The target is an SRPBCC family protein from the Terrabacteria group.

Target sequence: MAAIRESIEIERRPEDVFAYLDALARHGEWQQSIVSVQVAGDTPTKVGTRATETRRVGGRQQAVTYEITEHNPPRSFAFRGIDGPIRPVGRGTVEPLGDGSRSRLTLELDFEGHGIGKLLRPMVVRQARKQVPQDHQRLKQRLESGAA

Starting nanobody (VHH), numbered sequentially along the chain: EVQLVESGGGVVQPGGSLRLSCAASGFTFSSYVMHWVRQAPGKGPEWVSSISASGSETLYADSVKGRFTISRDNSKNTLYLQMNSLRPEDTALYYCARTIVSVFGPTMISIEIDYSSQGTLVTVSS

Structure prediction before any mutation:
């Protein structure tokens, strides 16, 4: 069972929702702390694609690299962090609702602790349970307003 | 205001022992993973030991395993480091620190170790 399971309903069809999520370089539009995203290679997102997100946290910049482990547009994707003491492991699904004009996005998220990160995992999970729903509300607002 | 105040440092001979204390205030101490970090003259910070919020799990740098013991008393908001069998290379300014965790979306976790204290000096010399 994932440490976090969060679902939201979005008034956009699954193809639109997935395409926005799949645009890794655009994640800063709904995740305000992102300074830059570097995607390895010039190819469309696929299993094995790596991205490095750099974020401003306080007065510092921090970078995390993750890898796509599942990619089935427009229905599902998965990823894992590959560096640092805390590495996210996540899977998202996008389900059509009603006549297919609406979607349910579900994220299952957990974290692997390595070294000192094993001690930190409970704090990370607690913070993620508070923050992830807020991020997903911003995502929903972007998609529904047509700004996506 | 968050405060971490170390004490217990001093001058000892090789093979000696010291017990460091860190008094914490301004935050819920029992909710945080805590650390000891040291900085020898002319060198960067070196992680020494960590302890889980409950005190039930600990980790040590290889250089101190078997000689140092980290502990905490959550009822007194105090972190401890028992240092035995001290060596000259243990000479350093010792800091206690807490972990600050921030989460920024499903893929980004920021972890910061706060060294805002002045530390306590340990000198191991003949």
């Amino acid at each position: 069972m994932a440490a976090i399971r969060e679902s939201i309903e979005i008034e956009r069809r699954p193809e639109d929702v997935f395409a926005y999520l799949d645009a890794l370089a655009r994640h800063g539009e709904w995740q305000q702390s992102i300074v830059s995203v570097q995607v390895a290679g010039d190819t469309p997102t696929k299993v094995g694609t790596r991205a490095t997100e750099t974020r401003r946290v306080g007065g510092r910049q921090q970078a995390v690299t993750y890898e796509i482990t599942e990619h089935n547009p427009p229905r599902s994707f998965a990823f894992r962090g590959i560096d640092g003491p805390i590495r996210p492991v996540g899977r998202g699904t996008v389900e059509p609702l009603g006549d297919g004009s609406r979607s349910r996005l579900t994220l299952e998220l957990d974290f692997e602790g390595h070294g000192i990160g094993k001690l930190l995992r409970p704090m990370v999970v607690r913070q993620a349970r508070k923050q992830v729903p807020q991020d997903h509300q911003r995502l929903k607002q972007r998609l529904e307003s047509g700004a996506a | 205001e968050v405060q971490l105040v170390e004490s217990g440092g001093g001058v000892v001979q090789p093979g000696g022992s010291l017990r460091l204390s860190c008094a914490a205030s301004g935050f819920t101490f029992s909710s945080y993973v805590m650390h000891w970090v040291r900085q020898a003259p002319g060198k960067g910070p070196e992680w020494v030991s960590s302890i889980s919020a409950s005190g039930s799990e600990t980790l040590y740098a290889d250089s101190v395993k078997g000689r140092f013991t980290i502990s905490r008393d959550n009822s007194k908001n105090t972190l401890y480091l028992q240092m035995n069998s001290l060596r000259p290379e243990d000479t350093a300014l010792y800091y206690c620190a807490r972990t600050i965790v921030s989460v920024f979306g499903p893929t980004m976790i920021s972890i910061e170790i706060d060294y805002s204290s002045q530390g306590t000096l340990v000198t191991v010399s003949s």

All structures and binding outcomes here are computed predictions, not experimental measurements.

## Round 1: Ser31Glu

The binder substitution Ser31Glu is favored by the calculation and becomes the baseline. The starting design has no reliably modelled position on the target, whereas the variant does, with Glu31 resting against target Arg126. A longer, acidic side chain plausibly suits this basic neighbor, although no salt bridge appears.

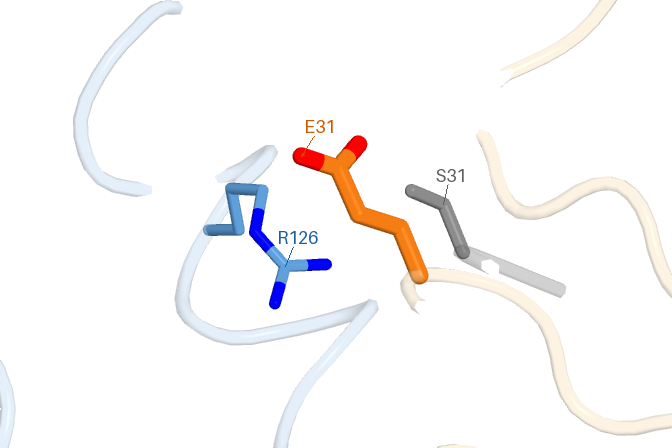
Ser31Glu beside target Arg126, with the old side chain in gray, the new one in orange and the target in blue. Only one of the repeated predictions is pictured each time, with dashes for its possible hydrogen bonds; the description keeps to bonds found in a majority of the models.

## Round 2: Positions 35, 57 and 109

Combining His35Trp, Glu57Gln and Ile109Leu has a strongly negative predicted effect. In the baseline, His35 touches target Ile116, Glu57 touches target Leu119, and Ile109 sits among target Ile86, Pro88, Phe111 and Val124. The variant cannot be placed with confidence. A bulky tryptophan or a differently branched leucine could spoil the fit to these nonpolar surfaces, but neither is tested alone.

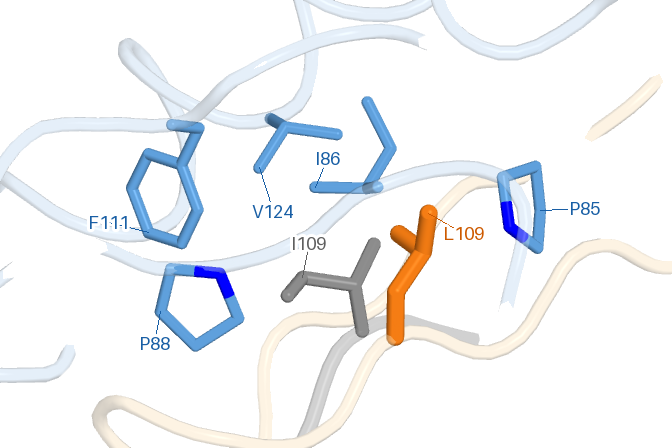
Ile109Leu among target Pro85, Ile86, Pro88, Phe111 and Val124.

## Round 3: Positions 52, 107 and 110

With Ser52Arg, Thr107Lys and Ser110Tyr, the design is expected to be a weaker binder. Baseline Thr107 hydrogen-bonds to target Glu53 and lies against target Tyr66 and Phe79. Binder Ser110 touches target Val57 and hydrogen-bonds to target Gln62, while Ser52 only grazes target Leu119. All three replacements are larger and may crowd these sites, though no dependable complex emerges to show it.

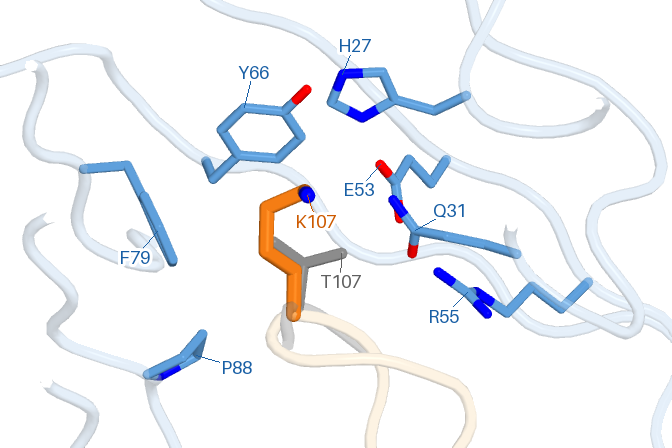
Thr107Lys with target residues including Glu53, Tyr66 and Phe79.

## Round 4: Positions 103, 104 and 110

The calculation disfavors Val103Tyr, Phe104Asp and Ser110Gln together. Baseline Val103 meets target Gln127 and Ala128, and Phe104 lies against target Ser33, Arg55 and Val57, with a backbone hydrogen bond to that arginine. Altering both along with binder Ser110 leaves the binding mode uncertain, and no single substitution can be blamed.

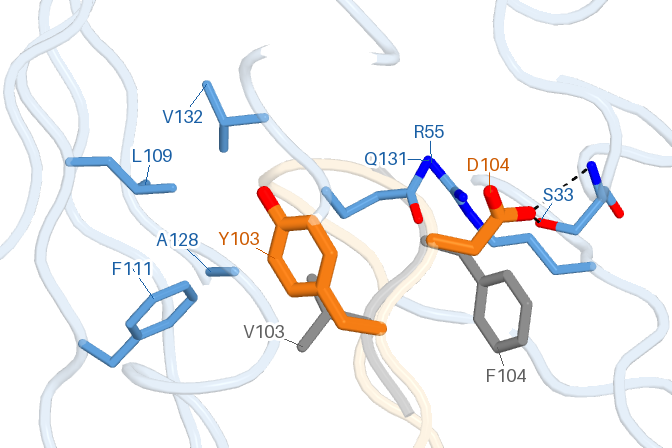
Phe104Asp and Val103Tyr with target residues including Ser33, Arg55 and Ala128.

## Round 5: Val103Glu

On its own, Val103Glu has a negative predicted effect. Valine fits against target Gln127 and Ala128, while the glutamate variant finds no convincing placement. A charged group is probably costly to bury against this helix.

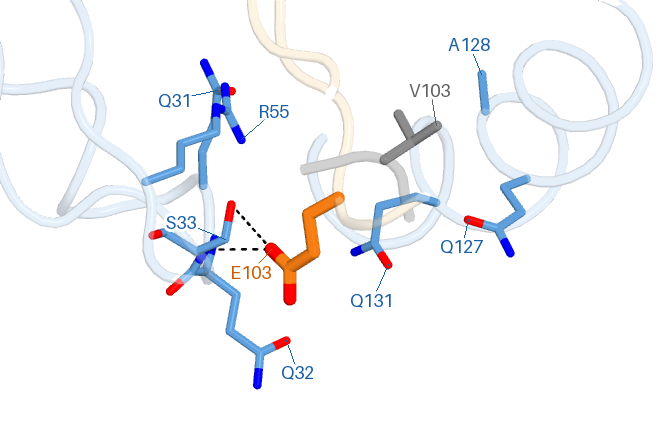
Val103Glu with target residues including Arg55, Gln127 and Ala128.

## Round 6: Gly105Leu

Gly105Leu is expected to give a stronger binder and is carried forward. Glycine offers a backbone hydrogen bond to target Asp135. Leucine instead bonds through its backbone to target Arg55 and reaches target Ala128, Gln131 and Val132.

Nearby, binder Val103 gains contact with target Val124 and a backbone hydrogen bond to target Gln131, and binder Thr107 gains a hydrogen bond to target Arg55. The benefit may therefore come from how the whole loop settles as well as from the added side chain.

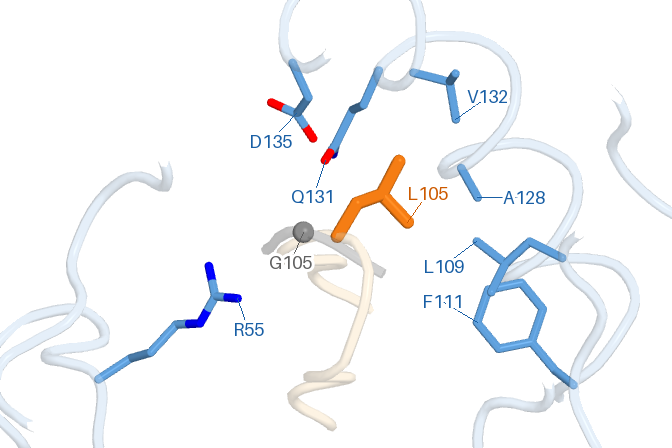
Gly105Leu with target residues including Arg55, Ala128, Gln131 and Val132.

## Round 7: Ile51Val

Ile51Val is strongly disfavored by the calculation. Both side chains make only glancing contact with target Leu119, so the contacts do not explain the result.

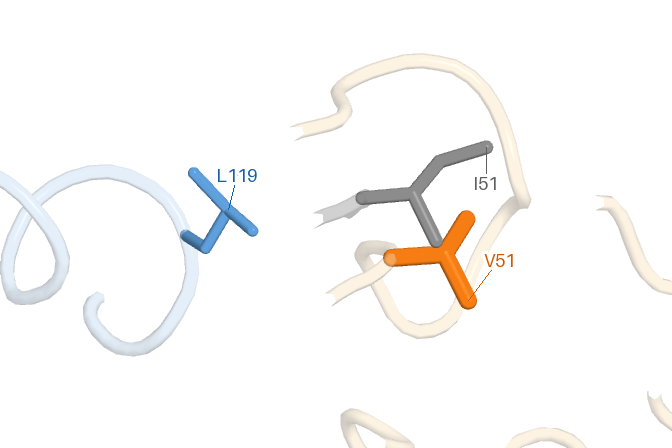
Ile51Val near target Leu119.

## Round 8: Positions 104, 106 and 111

A design carrying Phe104Glu, Pro106Ile and Ile111Phe is expected to be a much weaker binder. Glu104 gives up phenylalanine's contact with target Val57, gaining hydrogen bonds to target Gln32 and Ser33 and a salt bridge with target Arg55. It also approaches the like charge of target Asp135.

Binder Ile106 extends proline's contact with target Phe79 to target Tyr66 and Phe77, and binder Phe111 keeps target Pro85 and Leu120 as neighbors. Both add backbone hydrogen bonds, but those from binder Val103 to target Gln131 and binder Leu105 to target Arg55 disappear. The new contacts may fail to repay charge repulsion and a shifted loop.

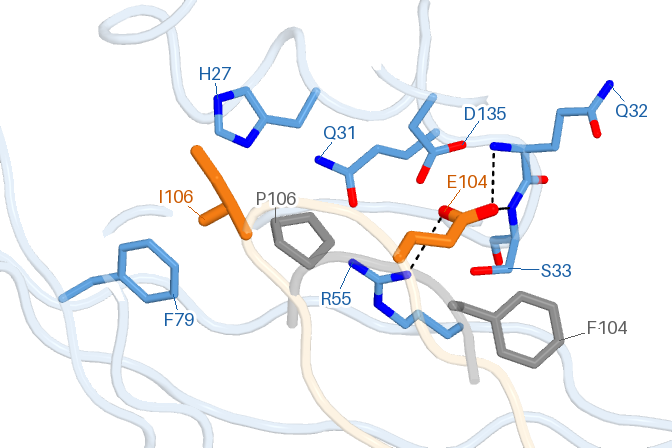
Phe104Glu and Pro106Ile with target residues including Ser33, Arg55, Phe79 and Asp135.

## Round 9: Positions 104, 105 and 108

The predicted effect of Phe104Leu, Leu105Gly and Met108Phe is positive, and all three enter the baseline. Leu104 preserves the contacts with target Arg55 and Val57, including the backbone hydrogen bond. The restored Gly105 gives up leucine's contacts and hardly meets the target.

Phe108 covers target Arg55, Gln62, Ala63 and Val64, as methionine does, and adds target Glu53 and Val57. An aromatic ring spread across these strands is a plausible source of the gain, but its contribution is not isolated.

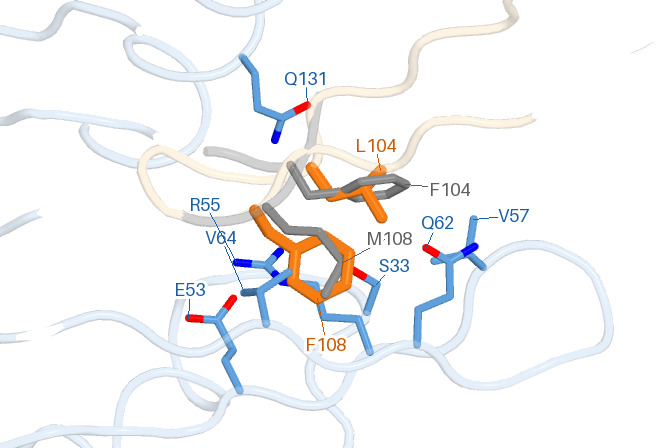
Met108Phe and Phe104Leu with target residues including Glu53, Arg55, Val57 and Val64.

## Round 10: Tyr32Asn

The calculation favors Tyr32Asn, which is kept. Both side chains lie against target Met123. With asparagine, binder Thr99 also reaches that methionine, while binder Ile111 loses contact with target Pro85. The smaller residue may let the binder settle more closely on the helix.

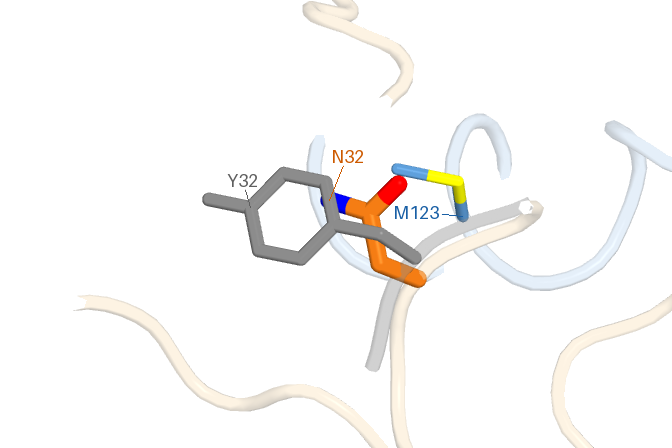
Tyr32Asn beside target Met123.

## Round 11: Val33Ala

Val33Ala yields what is expected to be a weaker binder. Valine nestles against target Leu119, Leu120 and Met123, which alanine scarcely reaches. Removing two methyl groups probably leaves this hydrophobic patch underfilled.

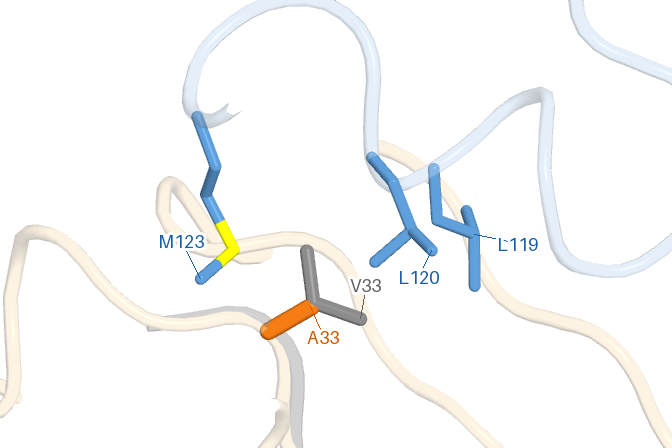
Val33Ala facing target Leu119, Leu120 and Met123.

## Round 12: Val33Asp

For Val33Asp, the predicted effect is strongly negative. No reliable complex is obtained. Aspartate is close to valine in size, so the likely problem is burying a charge against target Leu119, Leu120 and Met123. Together with the alanine variant, this suggests a need for both bulk and nonpolar character.

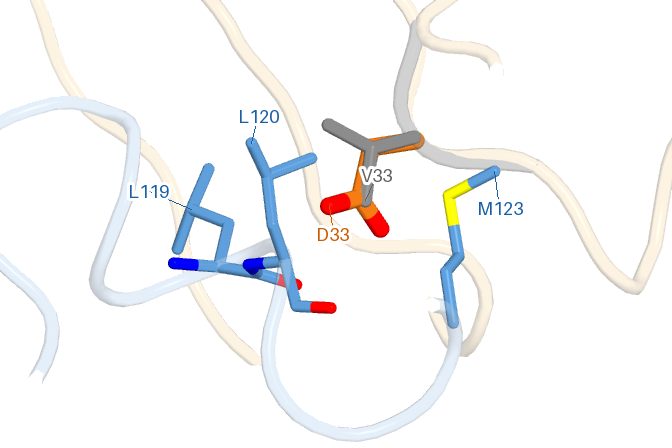
Val33Asp, overlaid on the baseline pose, with target Leu119, Leu120 and Met123.

## Round 13: Positions 31, 104 and 111

Glu31Asp, Leu104Asp and Ile111Phe have a roughly neutral predicted effect, and the baseline stays. Asp31 adds a salt bridge to the contact with target Arg126. Asp104 leaves target Val57, hydrogen-bonds to target Gln32 and Ser33, and forms a salt bridge with target Arg55, but lies near the negative target Asp135.

Binder Phe111 keeps target Leu120 while exchanging target Ile86 for Pro85 and Ile116. Gains and costs may cancel, as often happens when new charged interactions must pay for shedding water.

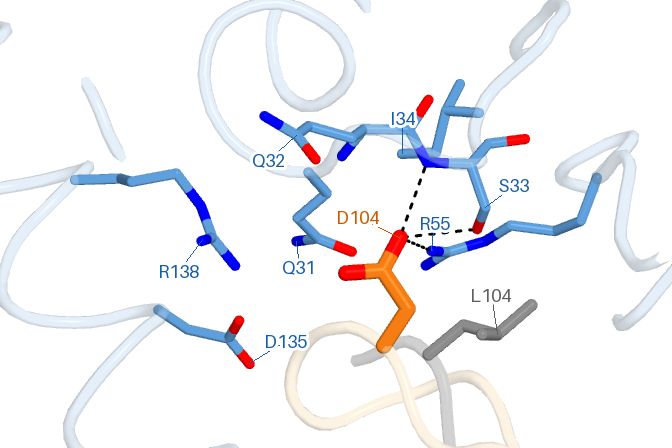
Leu104Asp with target residues including Gln32, Ser33, Arg55 and Asp135.

## Round 14: Val103Leu

Val103Leu is disfavored by the calculation. Leucine retains target Ala128 and reaches target Phe111, but loses valine's contacts with target Val124 and Gln127. The backbone hydrogen bonds from binder positions 101 and 103 to that glutamine also vanish. With glutamate disfavored too, the site appears to prefer valine's compact shape.

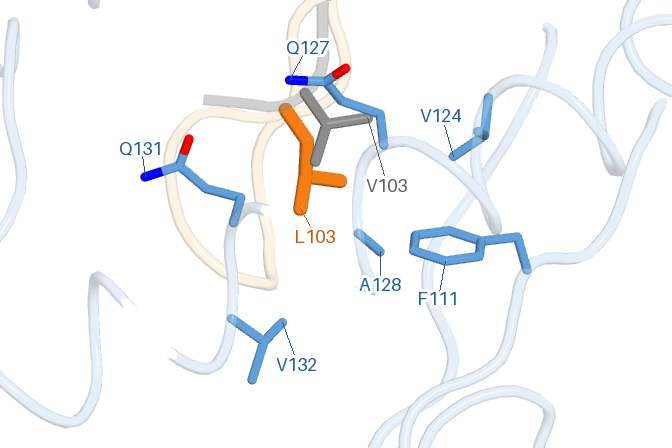
Val103Leu with target residues including Phe111, Val124, Gln127 and Ala128.

## Round 15: Gly105Val

With Gly105Val, the design is expected to be a far weaker binder. Valine meets target Val132 where glycine only skims the surface, but binder Val101 loses its backbone hydrogen bond to target Gln127, and binder Phe108 leaves target Ala63. The added side chain may displace the surrounding loop.

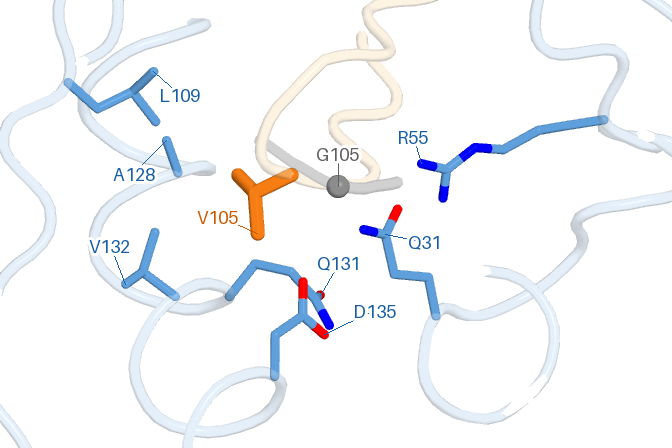
Gly105Val with target residues including Gln131, Val132 and Asp135.

## Round 16: Gly105Leu

On this baseline, Gly105Leu has a strongly negative predicted effect. Unlike glycine, leucine presses against target Val132 and Asp135 and makes backbone hydrogen bonds to target Gln31, Arg55 and Asp135. Yet the bond from binder Val101 to target Gln127 is again lost.

The same substitution is favored in round 6, where the binder has Tyr32, Phe104 and Met108. Its value thus seems to depend on the surrounding residues, and the loop carrying Leu104 and Phe108 may need glycine's small size or flexibility.

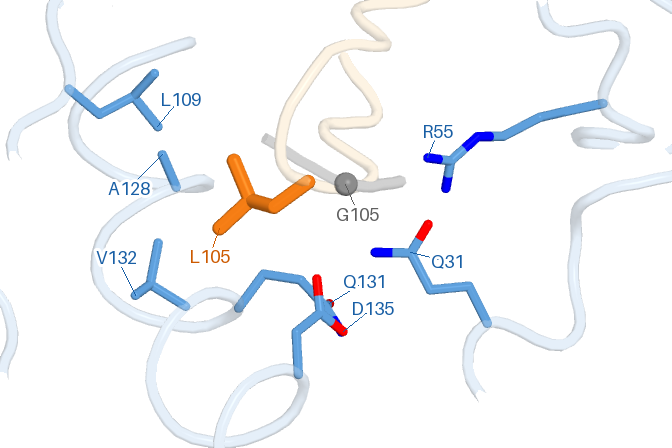
Gly105Leu with target residues including Gln31, Arg55, Val132 and Asp135.

## What the predictions favor

The best design is that of round 10, which is expected to be a much stronger binder than the start and has a confidently modelled interface. It carries Ser31Glu, Tyr32Asn, Phe104Leu and Met108Phe.

Final sequence: EVQLVESGGGVVQPGGSLRLSCAASGFTFSENVMHWVRQAPGKGPEWVSSISASGSETLYADSVKGRFTISRDNSKNTLYLQMNSLRPEDTALYYCARTIVSVLGPTFISIEIDYSSQGTLVTVSS

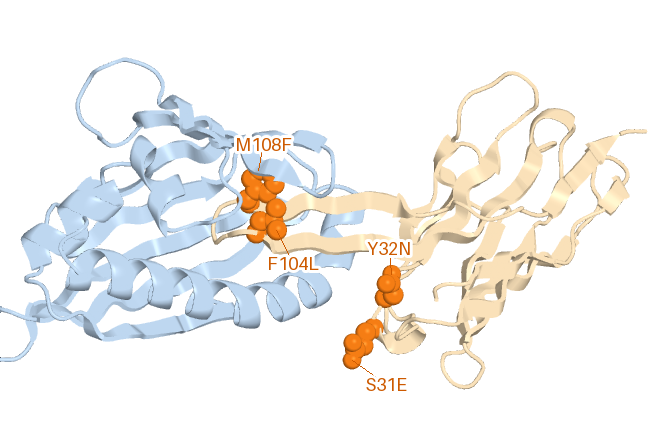
The final complex, with the target in pale blue, the binder in pale orange and side chains that differ from the start as orange spheres.

On the target's helical surface, the predictions favor compact, mostly nonpolar residues. Binder Val33 covers target Leu119, Leu120 and Met123, while binder Val101 and Val103 meet target Val124 and hydrogen-bond through the backbone to target Gln127. Alongside them, an acidic residue at binder position 31 suits target Arg126, and asparagine is preferred to tyrosine at 32.

On the target's strands, the favored combination is nonpolar Leu104 and aromatic Phe108 over target Arg55 and Val57, with the small hydroxyl-bearing Thr107 and Ser110 bonding to target Glu53 and Gln62. Binder Ile109 fills the hydrophobic site formed by target Ile86, Pro88, Phe111 and Val124. These preferences are less certain because they rest on combined substitutions.

The predictions argue against shrinking or charging binder position 33, lengthening or charging 103, trimming Ile51 to valine, and adding bulk at 105 once the other final residues are present. They favor preserving the fit of the whole loop over adding contacts at any one position.